Substitutions in a minibinder against a Proteus DinI-like protein

The target is a DinI-like family protein from Proteus.

Target sequence: MIHIKLFFDKAIQKNTHPDMFNALKKEVKKKLSPSYSELEVSALWGSQTKLIIDGLKKNEKKDKITDALEEIWSDTSWMPEVESSNSDELEYFDK

Starting binder sequence: SPAIIKKLLKAAERLGPHNLFQFAMATMLLVEEVRSEGDEEMADEIQKVFRKVIKIWDELKANQ

The two are predicted to dock like this:
Amino acid sequence: MIHIKLFFDKAIQKNTHPDMFNALKKEVKKKLSPSYSELEVSALWGSQTKLIIDGLKKNEKKDKITDALEEIWSDTSWMPEVESSNSDELEYFDK
Amino acid sequence: SPAIIKKLLKAAERLGPHNLFQFAMATMLLVEEVRSEGDEEMADEIQKVFRKVIKIWDELKANQ
């Protein structure tokens, strides 16, 4: 069983949509359930923004998981709406 | 690298609530990649920059 633990710095909690963690977990499971028969996803507030992946097997590569997470954060269509924007600001960093 | 850190700081000035979460996810992935390569010093630096960006954002919001 793969367990993906997504920790987010609680300093952003007051400015994060209350449904964000549920939406994120759904999206992670959606992208990765075809690749892993047993998958658990946790999203938690903590003192650091951190990714922990337990239960990797195969050749100990996490690339499928990190690739899926990159797709997820770069496509904001799954995020609960914030009234001020529908743009993807992180893509704009690459100037 | 200093260039990446500068780009992260610059982006903080443009962050709103929803893309702040995207920024957190991108930071999470970058730290994991750097730590996987064994560069714990860079991973720590990226975490420090992230916290500084959040602090700057909070200060900008508080001055509204």

All structures and effects described here come from a predictive model, not from measurement, and real binding may differ.

The first mutant combines K7F with F50N and is predicted to be tolerated. Binder position 7 has no lasting contact either way. F50 lies against target D9, whereas asparagine only grazes target T49. New contacts from binder H18 and Q47 may offset that loss. The starting design remains the reference, the best design so far, on which each mutant is built and judged.

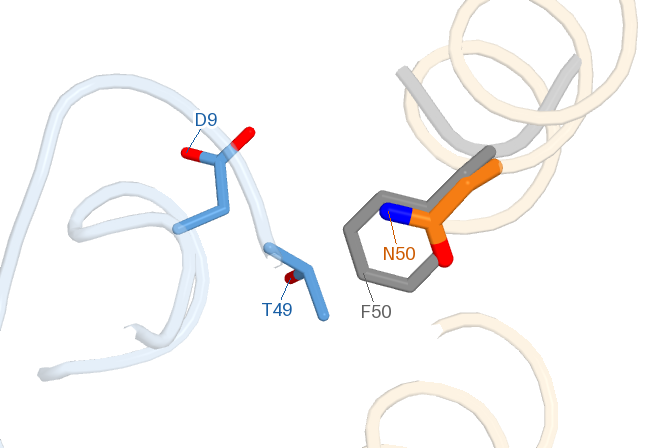
F50N beside target D9 and T49, with the old side chain gray, the new one orange and target residues blue. Here and below, any dashes link polar atoms that lie close in one sampled model; the description keeps to bonds found in a majority of the models.

M25K with D58N is expected to hurt. Binder M25 nestles among target F8, L24, W73 and W78, while D58 is peripheral. The mutant cannot be placed reliably on the target, but burying a charged lysine in that hydrophobic pocket is a plausible cause.

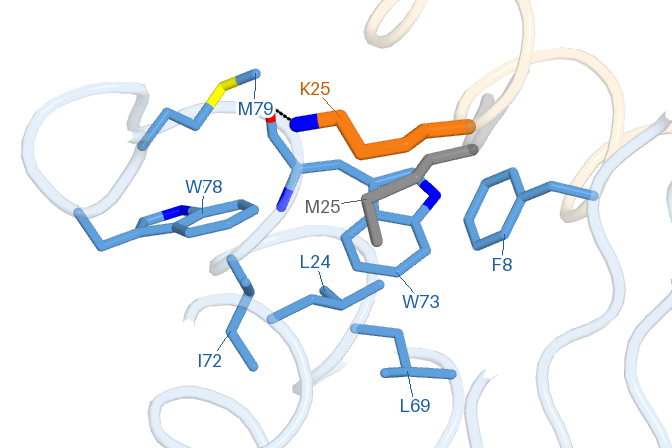
M25K among target F8, L24, W73 and W78.

Pairing A24G with E32D leaves predicted binding about the same, and neither is kept. Glycine gives up most of alanine's contact with target F8. The shorter aspartate still reaches target L51 and preserves the salt bridge to target K62.

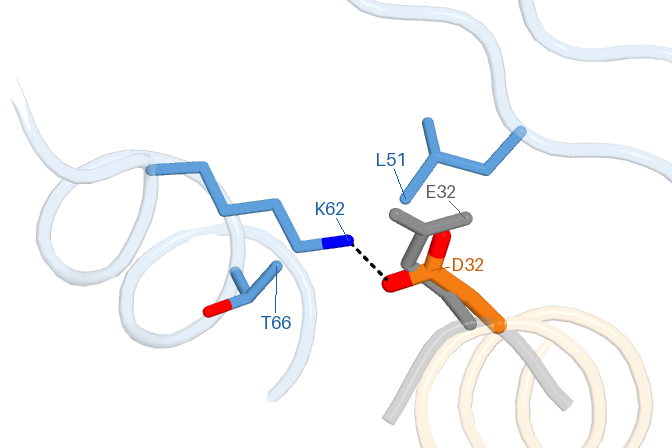
E32D with target L51, K62 and T66.

L20Q with E32D is predicted to strengthen binding, and this mutant becomes the reference. Glutamine retains leucine's contact with target I12, and its amide adds a hydrogen bond to target N15. D32 keeps the bridge to target K62, and binder R51 gains one to target D9. Glutamine seems suited to this partly polar site, although neither substitution is tested alone.

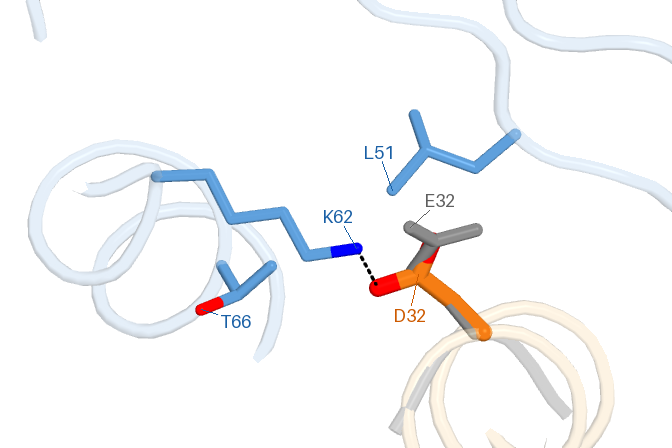
E32D in the L20Q mutant, near target L51, K62 and T66.

The mutant carrying L29N and D58F is expected to be a weaker binder. L29 rests on target T66, L69 and E70, whereas asparagine offers only a hydrogen bond to the T66 backbone. F58 touches target N15 but cannot replace aspartate's hydrogen bond there or its salt bridge to target K14. Either loss could matter.

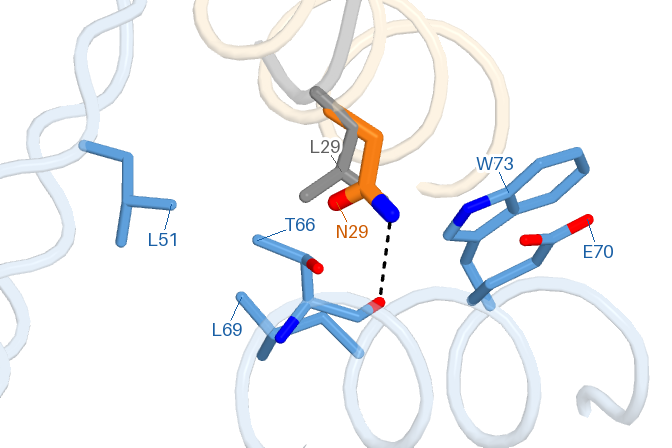
L29N facing target T66, L69 and E70.

Together, P17Y and M28T are predicted to diminish binding. Tyrosine loses proline's contact with target V82. M28 stretches across target L6, F8, T49, K50 and L51, while threonine, apparently too short to fill the space, reaches only K50 and L51.

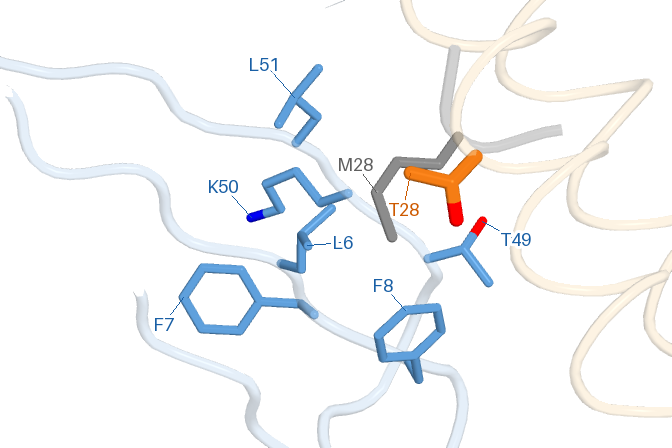
M28T against target L6, F8, T49, K50 and L51.

Q22I with A24Y is predicted to be severely damaging. No trustworthy bound arrangement emerges, so any explanation rests on the reference. There, Q22 donates a hydrogen bond to the backbone of target W73, which an isoleucine side chain cannot do, and A24 sits against target F8, where tyrosine may be too bulky.

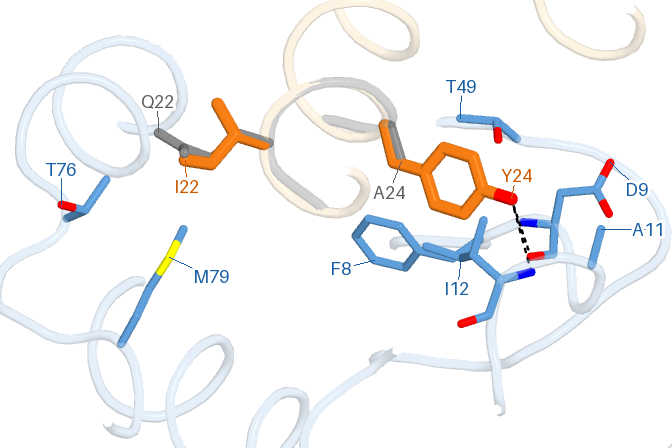
Q22I and A24Y with target F8, I12, T76 and M79.

Combining A24F and M25W is expected to hurt greatly. F24 extends beyond target F8 to D9, I12 and T49, while W25 exchanges target F8 for I72. Broader contact need not mean a better fit, and adjacent large rings may crowd the binder's second helix against the target.

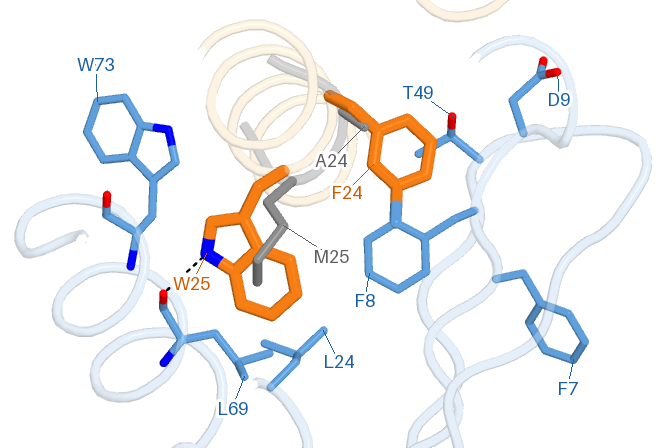
A24F and M25W near target F8, L24, T49 and W73.

H18I with Q47T is predicted to be roughly neutral, so the reference stands. Isoleucine gives up histidine's contacts with target M20, M79, P80 and V82. Threonine still touches target Q48 but loses the hydrogen bonds to it and to the target T49 backbone. These interactions appear dispensable here.

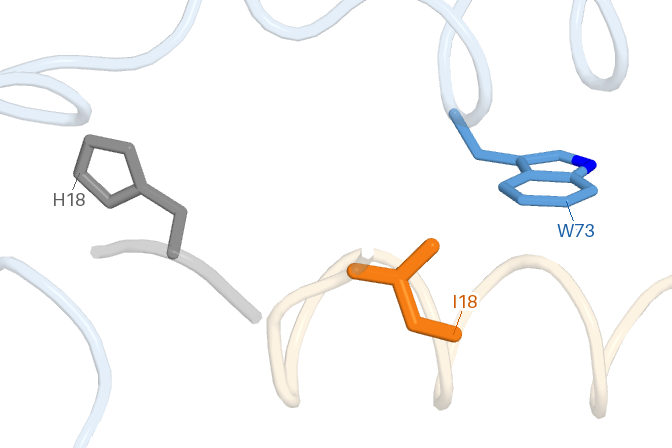
H18I near target W73, with the old binder superimposed on the new pose.

F21W with K61L is predicted to boost binding, and both are carried forward. Tryptophan keeps phenylalanine's contacts with target M20, W78 and M79 but trades F8 and L24 for W73 and T76. Binder R14 and L15, on the first helix, now also meet target W73. Position 61 only brushes target N15 either way, so the rearrangement around W73 is the likelier, though unproven, explanation.

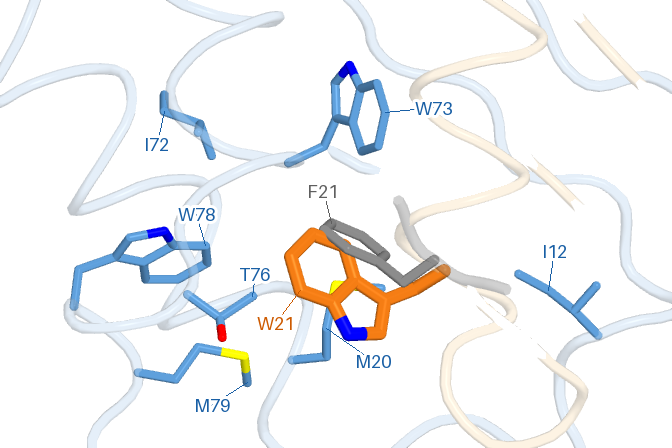
F21W among target M20, W73, T76, W78 and M79.

Introducing M25L and D32E is predicted to weaken binding sharply. Leucine touches target I72 and W73 but loses methionine's reach to F8, L24 and L69, and binder R14, L15 and W21 all leave target W73. Because glutamate retains the bridge to target K62, the branched leucine is the more likely cause.

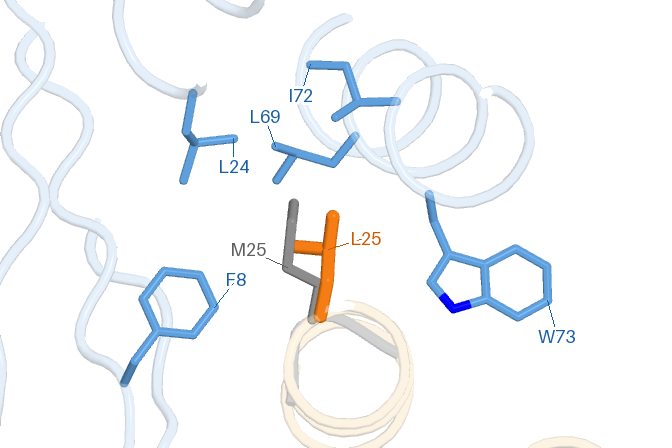
M25L with target F8, L24, L69, I72 and W73.

A much weaker binder is expected from L29Y with R35E. Tyrosine swaps target L69 for W73, perhaps displacing binder R14, L15 and W21, which all lose that residue. E35 forms a salt bridge with target K50, which arginine scarcely touches, but this does not rescue the mutant.

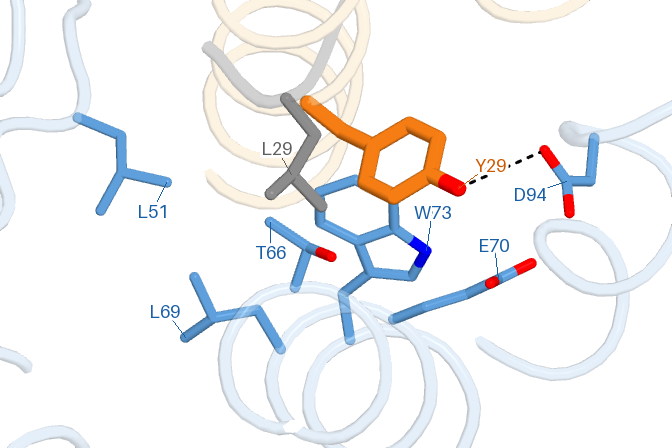
L29Y beside target T66, L69, E70 and W73.

A12V with L61G is predicted to be highly damaging. Binder position 12 has no persistent target contact, and glycine loses only a glancing one with target N15, so local contacts do not explain the result. Both new residues favor helices less, which might underlie the loss of binder R14 and W21 from target W73.

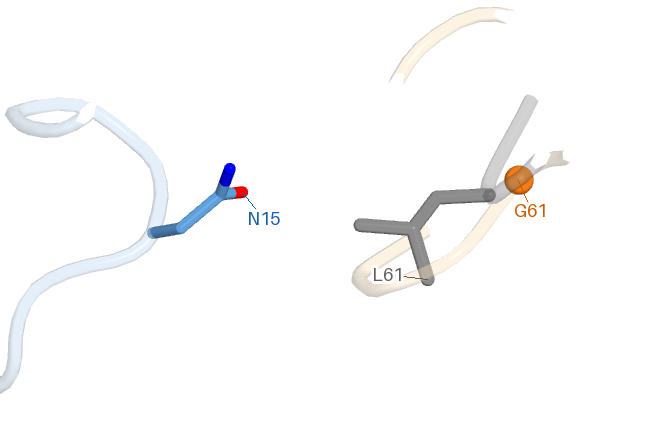
L61G near target N15.

The combination of A24G and I54M is expected to diminish binding greatly. Glycine again loosens the contact with target F8, while methionine meets target A11 and I12 as isoleucine does. Since A24G is tolerated in an earlier mutant, the cost may come from methionine's different shape or from the changed background.

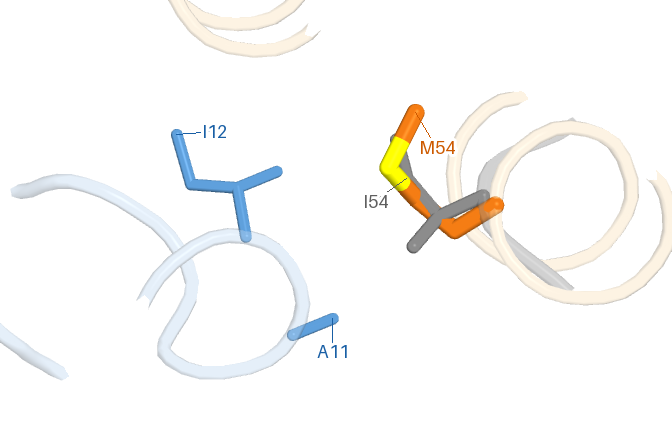
I54M against target A11 and I12.

M28L with Q47N is predicted to weaken binding. Leucine touches the same target residues as methionine, and asparagine keeps the hydrogen bond to the target T49 backbone, so these contacts reveal little. The shorter side chains may shift the binder, whose R14, L15 and W21 separate from target W73.

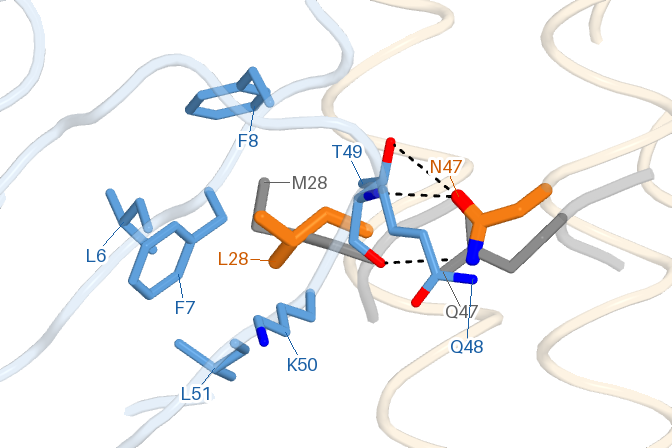
M28L and Q47N with target L6, F8, Q48, T49 and L51.

E13S together with L61Q is expected to hurt. Binder position 13 stays off the interface and position 61 still skims target N15, leaving no direct explanation. Elsewhere, binder P17 and H18 gain contacts while R14 and L15 lose target W73.

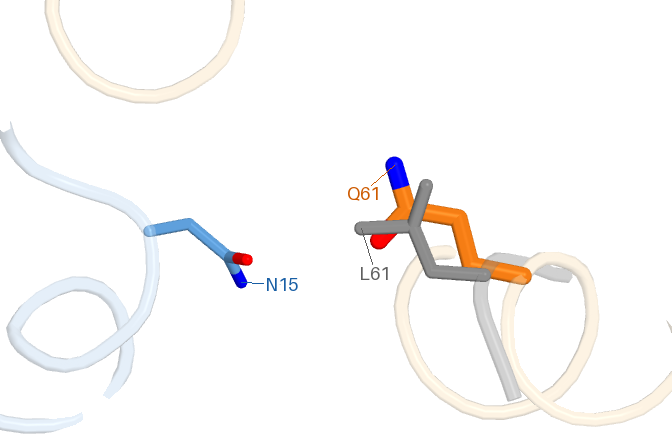
L61Q beside target N15.

A11I with R35E is predicted to be advantageous and becomes the reference. Isoleucine reaches target W73, which alanine does not, and glutamate replaces a like charge near target K50 with a salt bridge. Both are plausible contributors. The result also suggests that tyrosine is the main liability in the earlier L29Y and R35E pair.

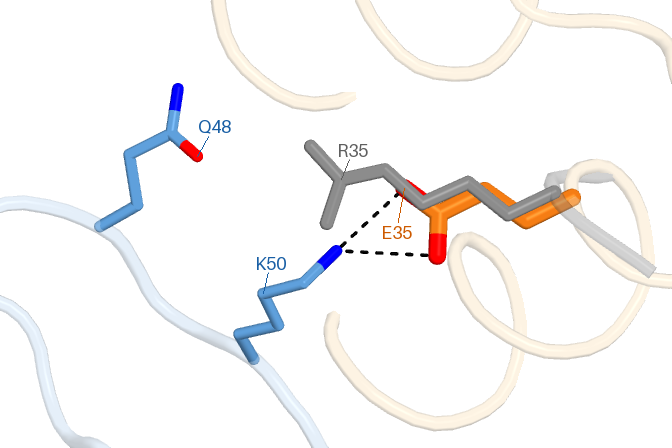
R35E with target Q48 and K50.

A24Y with M25L is expected to give a far weaker binder. Tyrosine adds target I12 to the F8 contact, while binder Q20 loses target I12 and N15, suggesting crowding. Leucine exchanges target L69 for W78, and binder W21 leaves target W73. Each substitution also appears in another strongly disfavored pair, so their shares cannot be separated.

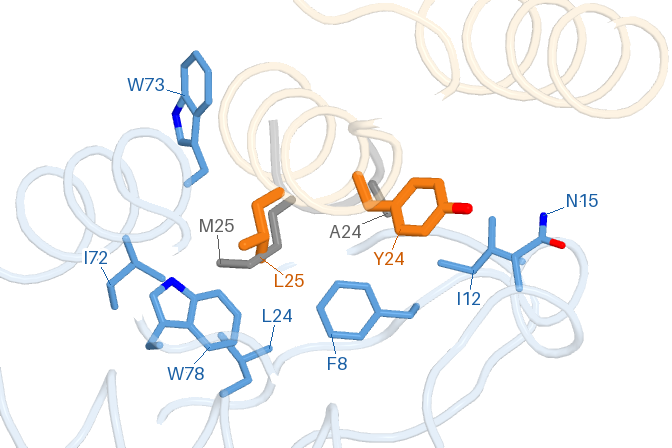
A24Y and M25L among target F8, I12, L24, W73 and W78.

The best design overall carries A11I, L20Q, F21W, E32D, R35E and K61L. It is predicted to be a much stronger binder than the start, and its interface is modelled with confidence.

Final binder sequence: SPAIIKKLLKIAERLGPHNQWQFAMATMLLVDEVESEGDEEMADEIQKVFRKVIKIWDELLANQ

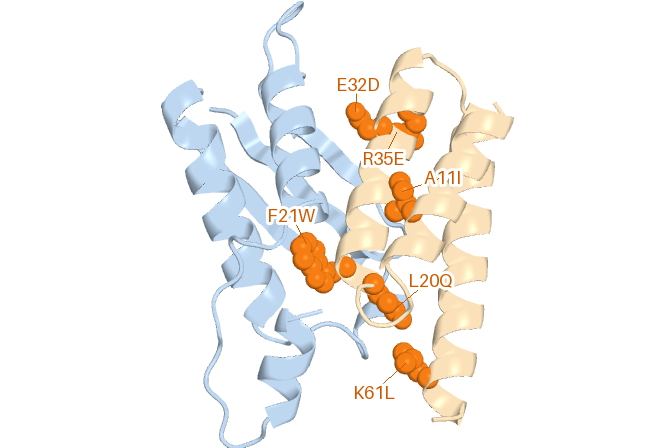
The final complex, with the target pale blue, the binder pale orange and side chains that differ from the start as orange spheres.

Against this target, the predictions favor a hydrophobic face on the binder's second helix. Flexible methionines suit position 25, among target F8, L24, L69 and W73, and position 28, across the target's strands. Leucine suits position 29, and a small alanine at 24 fits against target F8. Target W73 is best surrounded by binder I11, L15 and W21, with Q22 bonding to its backbone.

Around this core, the favored binder residues complement their polar neighbors: glutamine at 20 beside target N15, acids at 32 and 35 facing target K62 and K50, and arginine at 51 facing target D9. The predictions disfavor aromatic rings at 24, lysine, leucine or tryptophan at 25, shorter side chains at 28, and asparagine or tyrosine at 29. They also suggest keeping I54 and good helix formers outside the interface. Because every substitution comes with a partner, each single-position preference remains an inference.